# Designing a nanobody against a DUF4398 domain-containing protein

The target, a DUF4398 domain-containing protein from Bacteroidota: MRPTILTLLFFSVTFVVKAQSSNCNMSVTYSEMAFETYKKAYKTSDQDEMTVLLKKAVEESEQASAYALICNCQIAKNYALNAVTFGKKATKESDISEAKKLSKQAMNMSLDVMTATPNCKQ

The starting nanobody, numbered sequentially along its chain: QVQLQESGGGLVQPGGSLRLSCAASGSTSGIILMGWYRQVPGKERELVATINRSGNTDFADSARGRFTISRGNAKNTVYLQMNNLKPEDTAVYYCWSITLGLDLYETWGQGTQVTVSS

Structure prediction before any mutation:
């Protein structure tokens, strides 16, 4: 009886992990900062403090949009630009209750940047 | 519209230094990010360094620790200080900016040659 040699074929499964660029990470970082700053604006009852916070948050959202463009993440770019739009409207709103609603909308857009960015193609 | 003008390129020996300058003119109030790309012939342009409106900077791994980016007094001029230059840094260097209008717009300079060679 000839011994049967069982040849085990090992298939190397190479996972191609698409490394997210540092620019996509910067978009997330600025959106996290913007989210926290819009949240502070939403919570304060001081209208002068709210205006300062909203202007800061708008700048943070602008930077998030720029880095999303650099990392070719169109969906995150659009969410960040929507946060800019809501933040700018909130800054111009004289009714504090309406400004808070707009600040909350900007918070939601900032969260959407963070959620969408890991799935972007570089 | 924004216009970008580079200067400061040239020939340098390995280990040497160069300082590139970029002056922005035109409708510059909407610029939210500026920086430098470089292009080796036959390759895609690659980002080297950025500086934002607040002065925060970022660098590609190949440039980190050797290059610095800064603004001039007028804030419409950006400098790239390149130290400890290597032959691999030989490229055309482009000044670049992002402007926020209704959407984001990129603007490019014409490029300046940097050659690192014995």
């Amino acid at each position: 009886m000839r011994p049967t040699i069982l040849t085990l074929l090992f298939f190397s499964v190479t996972f191609v992990v698409k490394a997210q660029s540092s620019n996509c990470n910067m978009s997330v970082t600025y959106s996290e900062m913007a989210f926290e700053t819009y949240k502070k604006a939403y919570k304060t009852s001081d209208q002068d403090e709210m205006t300062v916070l909203l202007k800061k948050a708008v700048e943070e959202s602008e930077q998030a949009s720029a880095y999303a463009l650099i990392c070719n993440c169109q969906i995150a770019k659009n969410y960040a630009l929507n946060a800019v739009t809501f933040g700018k409207k909130a800054t111009k709103e004289s009714d504090i209750s309406e400004a808070k609603k707009l600040s909350k909308q900007a918070m939601n857009m900032s969260l959407d940047v963070m959620t969408a960015t890991p799935n972007c193609k570089q | 519209q924004v216009q970008l003008q580079e200067s400061g390129g040239g020939l340098v020996q390995p280990g040497g230094s160069l300082r590139l300058s970029c002056a922005a003119s035109g409708s510059t109030s909407g610029i939210i990010l500026m920086g430098w790309y470089r292009q080796v012939p036959g390759k895609e342009r690659e980002l080297v360094a950025t500086i934002n409106r607040s002065g925060n900077t970022d660098f590609a791994d190949s440039a980190r620790g050797r290059f610095t980016i800064s603004r001039g007094n007028a804030k419409n001029t950006v400098y790239l200080q390149m130290n400890n230059l290597k032959p691999e840094d030989t490229a055309v260097y482009y000044c670049w900016s992002i402007t926020l209008g209704l959407d984001l717009y990129e603007t490019w300079g014409q490029g300046t040659q940097v050659t690192v060679s014995s």

All structures here come from a model, and their effects on binding are predicted rather than measured.

## The binder's loops along the target's helices

What happens when the binder takes N52->W in CDR2 and I98->T in CDR3? The pair is predicted to weaken binding greatly, so the starting design remains the parent, the best so far. N52 hydrogen-bonds to the target's Y30 and Q63, and I98 rests against its A66 and I70. The variant has no reliable placement, leaving it unclear whether tryptophan's bulk or threonine's smaller, polar side chain is responsible.

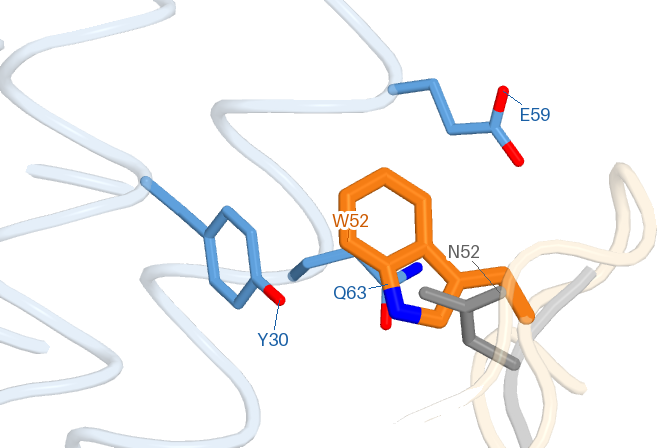
N52->W near the target's Y30, E59 and Q63, with the old side chain gray, the new one orange and target residues blue. The close-ups each come from a single predicted structure, whose polar contacts are dashed; some don't hold up in repeat predictions, and the text doesn't count them.

How do R53->H in CDR2 and D103->Q in CDR3 fare? They come out behind in the prediction and are dropped. Binder R53 has no consistent contact in this parent, and histidine only grazes the target's E59. Neutral glutamine gives up D103's salt bridge to target K77, a possible cost that this round cannot separate from the other edit.

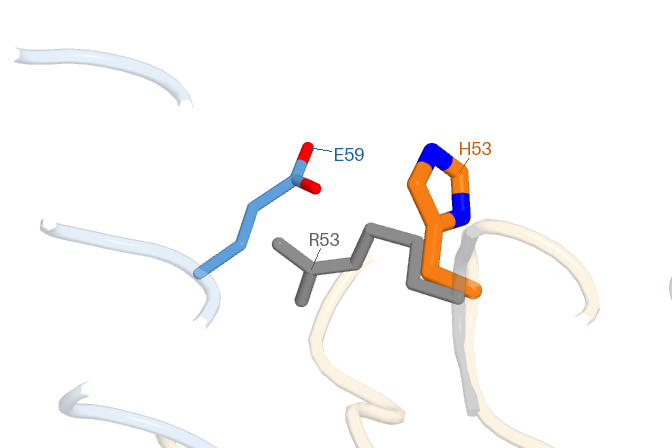
R53->H beside target E59, with the old binder laid onto the new pose.

What about I32->V in CDR1 with S54->R in CDR2? These edits are expected to enhance affinity, and the variant becomes the parent. Where serine hardly reaches the target's E59, arginine forms salt bridges with E59 and E60 and lies against Y30. A long, positive side chain plausibly suits that acidic patch, though the edits share the credit. V32 touches target Q63 and A66, whereas isoleucine touched E62 and made a backbone hydrogen bond to Q63. The hydrogen bond to target Y67 also passes from binder T50 to N52.

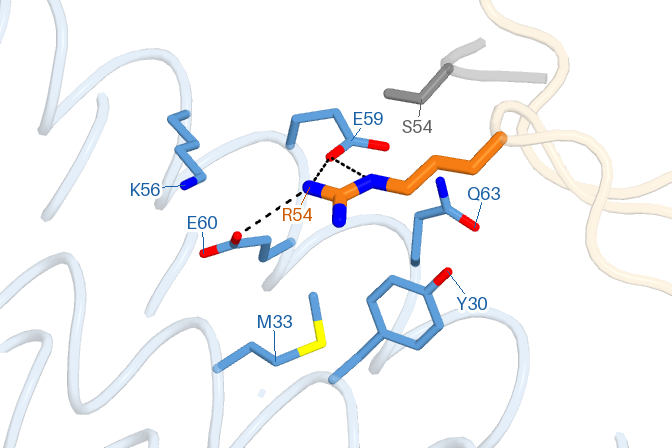
S54->R among the target's Y30, M33, K56, E59, E60 and Q63.

How does the binder respond to I98->Y alone? It is far less likely to bind, by the model, and the parent stands. Tyrosine keeps isoleucine's contacts with target A66 and L69 and adds I70, so the contacts do not explain the loss. Perhaps a rigid ring fits this nonpolar surface less comfortably than a compact, branched side chain.

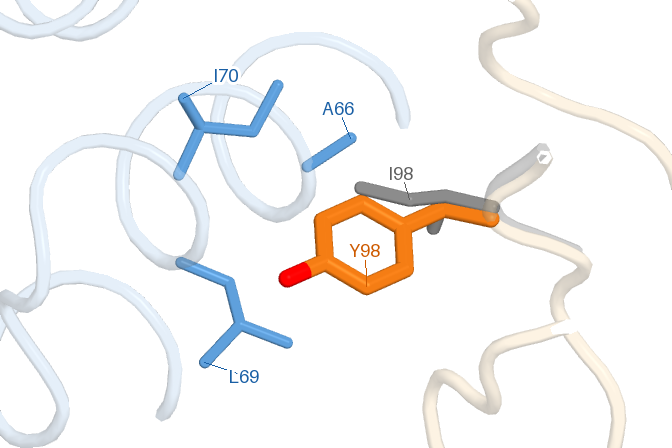
I98->Y against the target's A66, L69 and I70.

## CDR2 and the polar surface around target Y30

Where do N52->G and R54->Y lead? Together they are expected to reduce affinity, and neither is kept. Glycine has no side chain to sustain N52's hydrogen bonds to target Y30, Q63 and Y67. Tyrosine hydrogen-bonds to target E59 but cannot supply arginine's salt bridges. Either loss could matter.

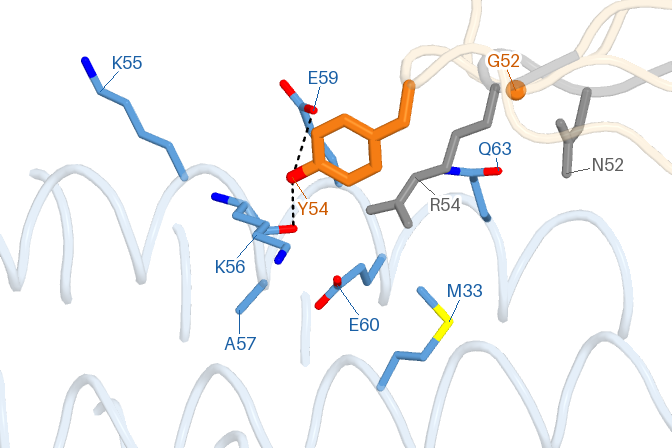
R54->Y and N52->G with target M33, K55, K56, A57, E59, E60 and Q63.

Does N56->G make a difference? Predicted binding is about the same, and the parent is retained. Asparagine's hydrogen bond to target Y30 disappears with nothing in its place, which suggests that this bond contributes little.

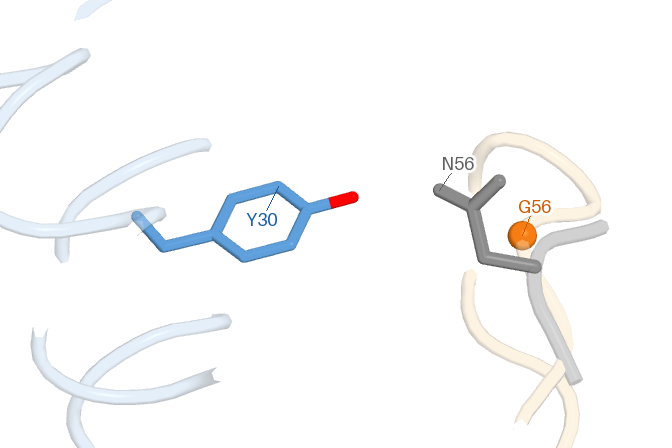
N56->G beside the target's Y30.

What does N52->Q, a lengthening by one carbon, do? It falls far behind in the prediction and is discarded. Glutamine still hydrogen-bonds to target Y30, but loses the bonds to Q63 and Y67. Binder R54 also loses its salt bridge to target E60, and binder D58 its hydrogen bond to target S22. Since the amide chemistry is unchanged, the extra length probably disturbs how the loop sits.

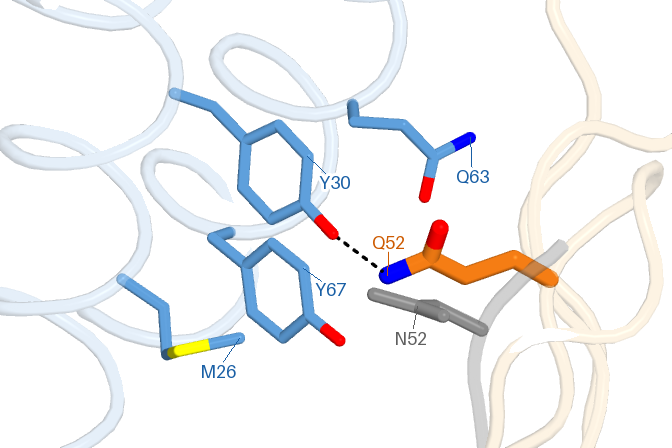
N52->Q among target M26, Y30, Q63 and Y67.

## CDR3 and its nonpolar contacts

How does CDR3 respond to I98->Q with L104->K? Expected affinity drops sharply, so the parent stays. I98 covers target A66 and L69, while L104 nestles among S65, L69, K77 and L81. The model finds no dependable pose for the variant. Both edits put polar groups on a largely greasy surface, and lysine may also repel target K77.

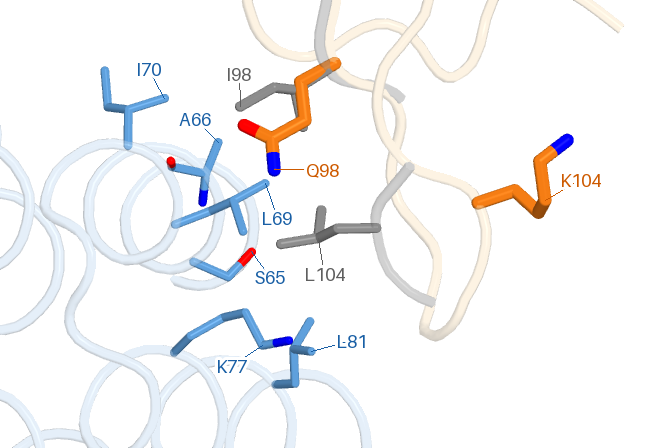
I98->Q and L104->K near target S65, A66, L69, I70, K77 and L81, with the variant laid onto the parent's pose.

What comes of L100->M in CDR3 together with R54->K in CDR2? The prediction is roughly level, and the parent carries on. Methionine keeps leucine's contact with target E62 and also reaches L81. Lysine loses arginine's salt bridges and only brushes target Y30 and M33. Its positive charge may be enough near the acidic patch, or the methionine may offset a loss.

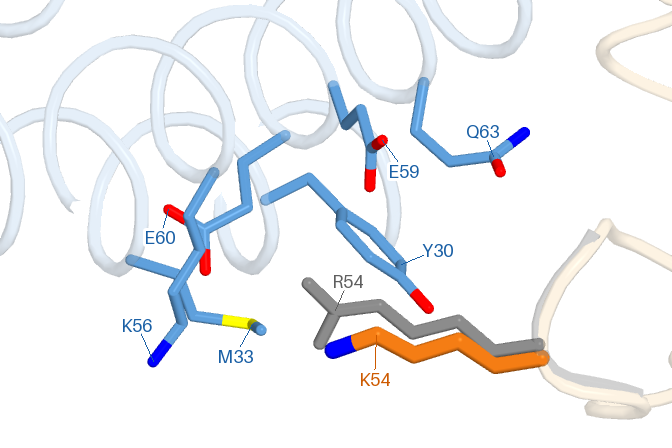
R54->K near target Y30, M33, K56, E59, E60 and Q63.

## CDR2 between the target's glutamates and tyrosines

What if the binder takes R53->I and R54->H? This is predicted to weaken binding, and both arginines stay. In the current parent, R53 forms a salt bridge with target E62, alongside those from R54 to E59 and E60. The replacements still touch E59, and isoleucine also meets Q63, but the salt bridges are gone. Mere contact seems a poor substitute for complementary charge.

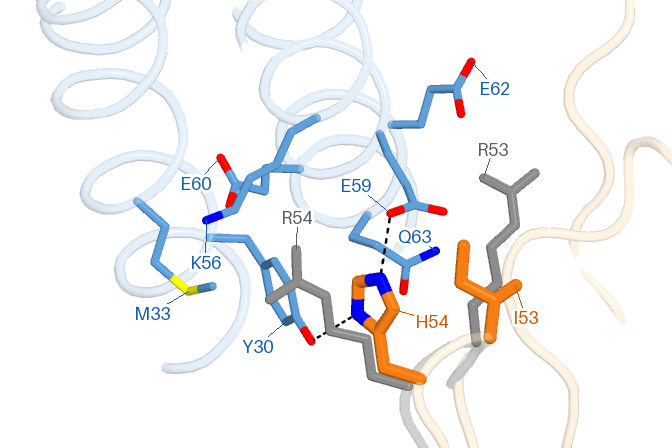
R53->I and R54->H with target Y30, M33, K56, E59, E60, E62 and Q63.

And N56->S? The variant is about as likely to bind as the parent, by the model, and is not adopted. Serine gives up the hydrogen bond to target Y30 and only skims Y30 and M26. As with glycine, shortening this side chain appears to cost little.

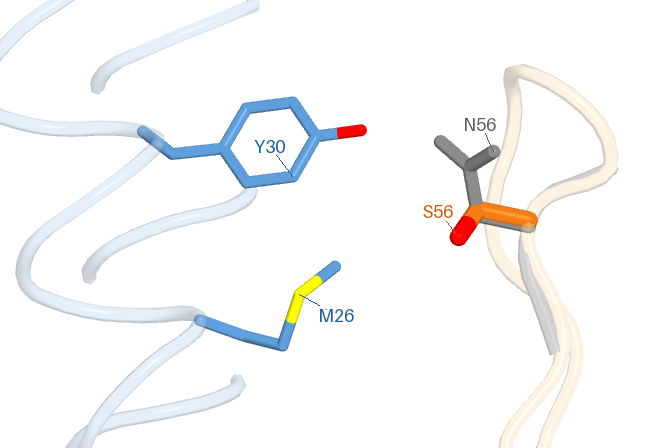
N56->S near the target's M26 and Y30.

What is the effect of N52->D, which changes charge while keeping size? It is predicted to strengthen binding, giving a new parent. Aspartate keeps the hydrogen bonds to target Y30 and Y67 and now nestles against both residues. It still touches target Q63, whose hydrogen bond is now with the backbone of binder R53. A carboxylate is a good acceptor for tyrosine hydroxyls, and this one probably offers that chemistry at the right reach, without glutamine's extra length.

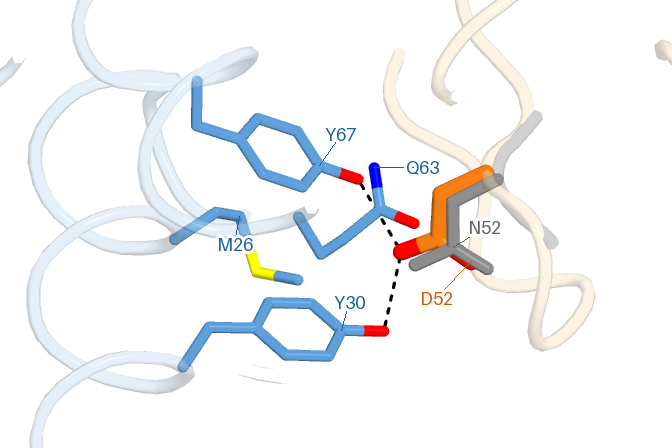
N52->D among target M26, Y30, Q63 and Y67.

## CDR1 and CDR3 around target A66 and I70

How do V32->I and L33->I play out in CDR1? They come out ahead in the prediction, and both pass into the next parent. I32, the starting residue restored, spans target E62, Q63 and A66, though valine's backbone hydrogen bond to Q63 is lost. I33 meets the same target residues as leucine, A66, Y67 and I70, so any benefit there may lie in shape. Binder I98 gains target I70, and binder E106 gains L69. Binder D103 loses its salt bridge to target K77, suggesting that this bridge is dispensable.

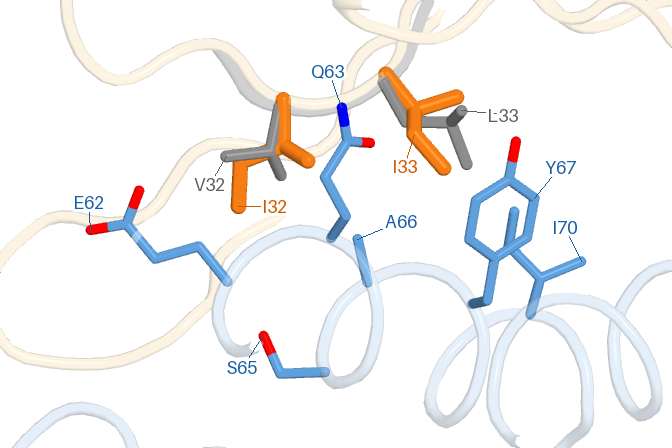
V32->I and L33->I along target E62, Q63, S65, A66, Y67 and I70.

What follows from I33->L with N56->D? The variant is less likely to bind, by the model, and is set aside. Leucine keeps target A66 and Y67 but lets go of I70. Aspartate preserves the hydrogen bond to target Y30 but leaves M26, and binder R54 loses its salt bridge to target E59. The result fits a preference for isoleucine at 33, although the added negative charge could also be responsible.

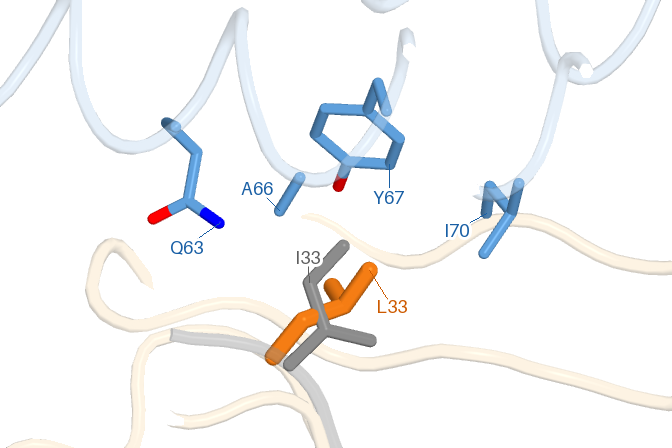
I33->L beside target Q63, A66, Y67 and I70.

How about W96->Y and I98->M in CDR3? They are expected to reduce affinity, leaving the parent in place. Tyrosine scarcely reaches target I70, which the larger tryptophan lies against. Methionine retains isoleucine's contacts with target A66, L69 and I70, but is more flexible. Thinner coverage of I70 and a looser fit are both plausible causes.

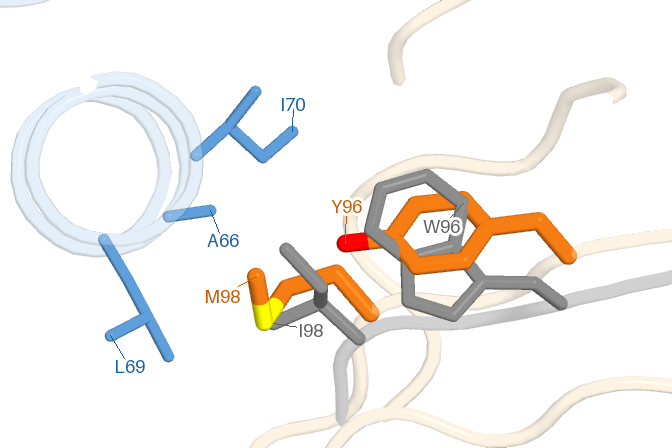
W96->Y and I98->M against target A66, L69 and I70.

## Binder positions 53 and 54 at the acidic patch

What does R53->H do on its own? It trails the parent in the prediction, so arginine is kept. Histidine trades the salt bridge to target E62 and the contact with Q63 for a hydrogen bond to E59. With no companion edit, the cost belongs to this position, probably because histidine is shorter and mostly uncharged.

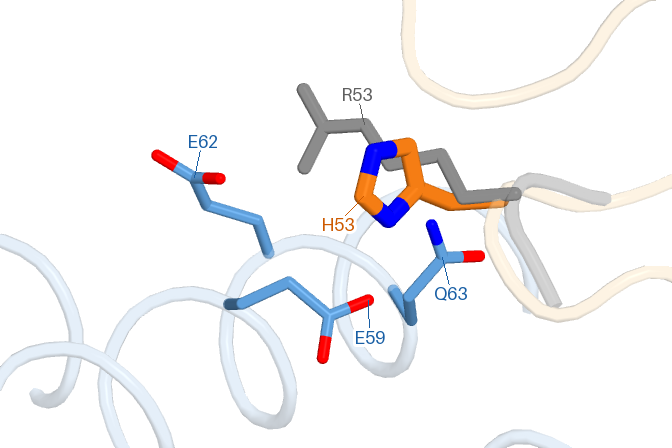
R53->H near target E59, E62 and Q63.

And when R53->H comes with R54->N? The pair is predicted to weaken binding severely and is not kept. H53 again turns to target E59, while N54 hydrogen-bonds to Y30 in place of arginine's salt bridges to E59 and E60. The previous round has the same parent, so the deeper drop points to R54->N, at least when R53 is also gone.

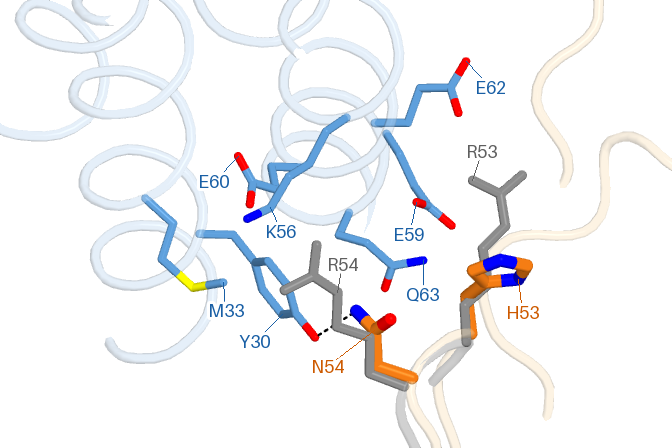
R53->H and R54->N with target Y30, M33, K56, E59, E60, E62 and Q63.

## Binder position 104 beside target L81

Where do I32->V and L104->D leave the design? It lands far behind in the prediction, and the parent is unchanged. I32 lies across target E62, Q63 and A66, and L104 touches S65, K77 and L81, but the variant cannot be placed with confidence. Valine was tolerated in earlier parents, so suspicion falls on aspartate. Bringing a charge against L81 may cost more than nearby K77 can repay.

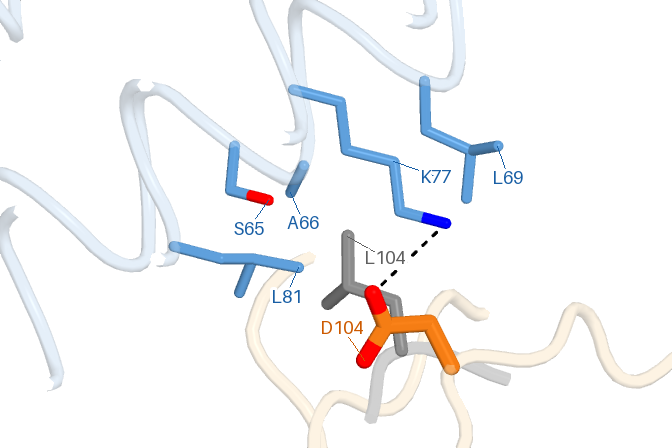
L104->D near target S65, A66, L69, K77 and L81.

What happens with T50->I in CDR2 and L104->Y in CDR3? A large reduction in affinity is expected, and both edits are dropped. Isoleucine reaches target Y67, where threonine has no lasting contact. Tyrosine leaves target K77, hydrogen-bonds to S65 and the backbone of E62, and touches A66, L69 and L81. These new contacts do not explain the outcome. Binder I98 loses target A66 and binder E106 loses L69, so the ring may crowd its neighbours, though T50->I could contribute.

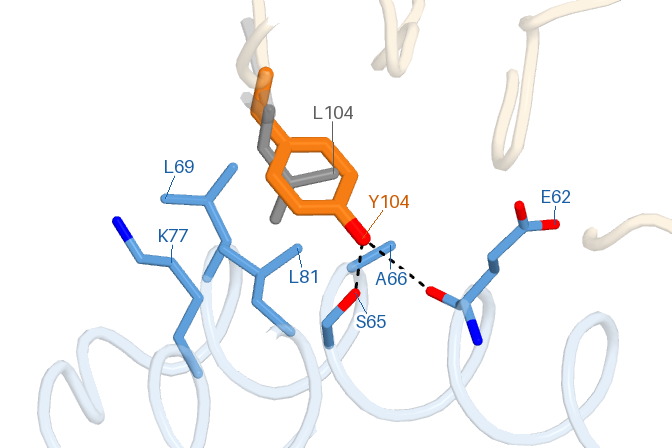
L104->Y among target E62, S65, A66, L69, K77 and L81.

## What this target wants from a binder

The best design overall is the last parent, which carries L33->I, N52->D and S54->R relative to the start. It comes out far ahead of the starting nanobody in the prediction, with a confidently modelled interface.

Its sequence: QVQLQESGGGLVQPGGSLRLSCAASGSTSGIIIMGWYRQVPGKERELVATIDRRGNTDFADSARGRFTISRGNAKNTVYLQMNNLKPEDTAVYYCWSITLGLDLYETWGQGTQVTVSS

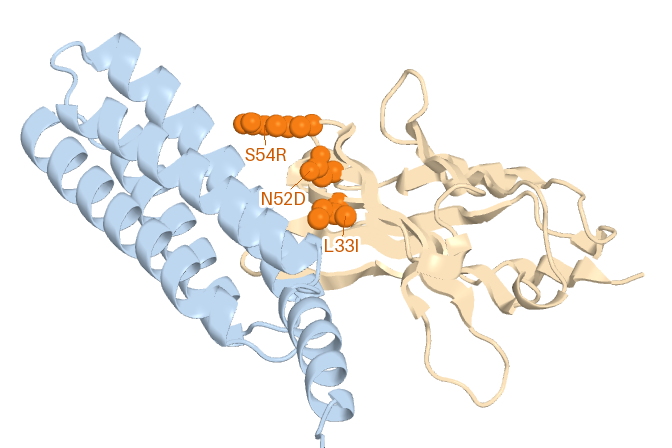
The whole final complex, with the target pale blue, the binder pale orange and side chains that differ from the start shown as orange spheres.

In CDR2, the predictions favor positive side chains at binder positions 53 and 54, preferably arginines, facing the target's E59, E60 and E62. At binder position 52 they favor a short hydrogen-bond acceptor for target Y30 and Y67, with aspartate ahead of asparagine. Binder position 56 appears tolerant of smaller residues.

Over the target's A66, Y67, L69, I70 and L81, the predictions favor closely fitting hydrophobic side chains: isoleucine at binder positions 32, 33 and 98, tryptophan at 96 and leucine at 104. Much of that evidence comes from paired edits, so the individual preferences are less certain.

The predictions argue against lengthening binder position 52, removing the positive charges at 53 and 54, or placing polar, charged or aromatic side chains at 98 and 104. On this target, shape and charge appear to matter more than simply adding contacts.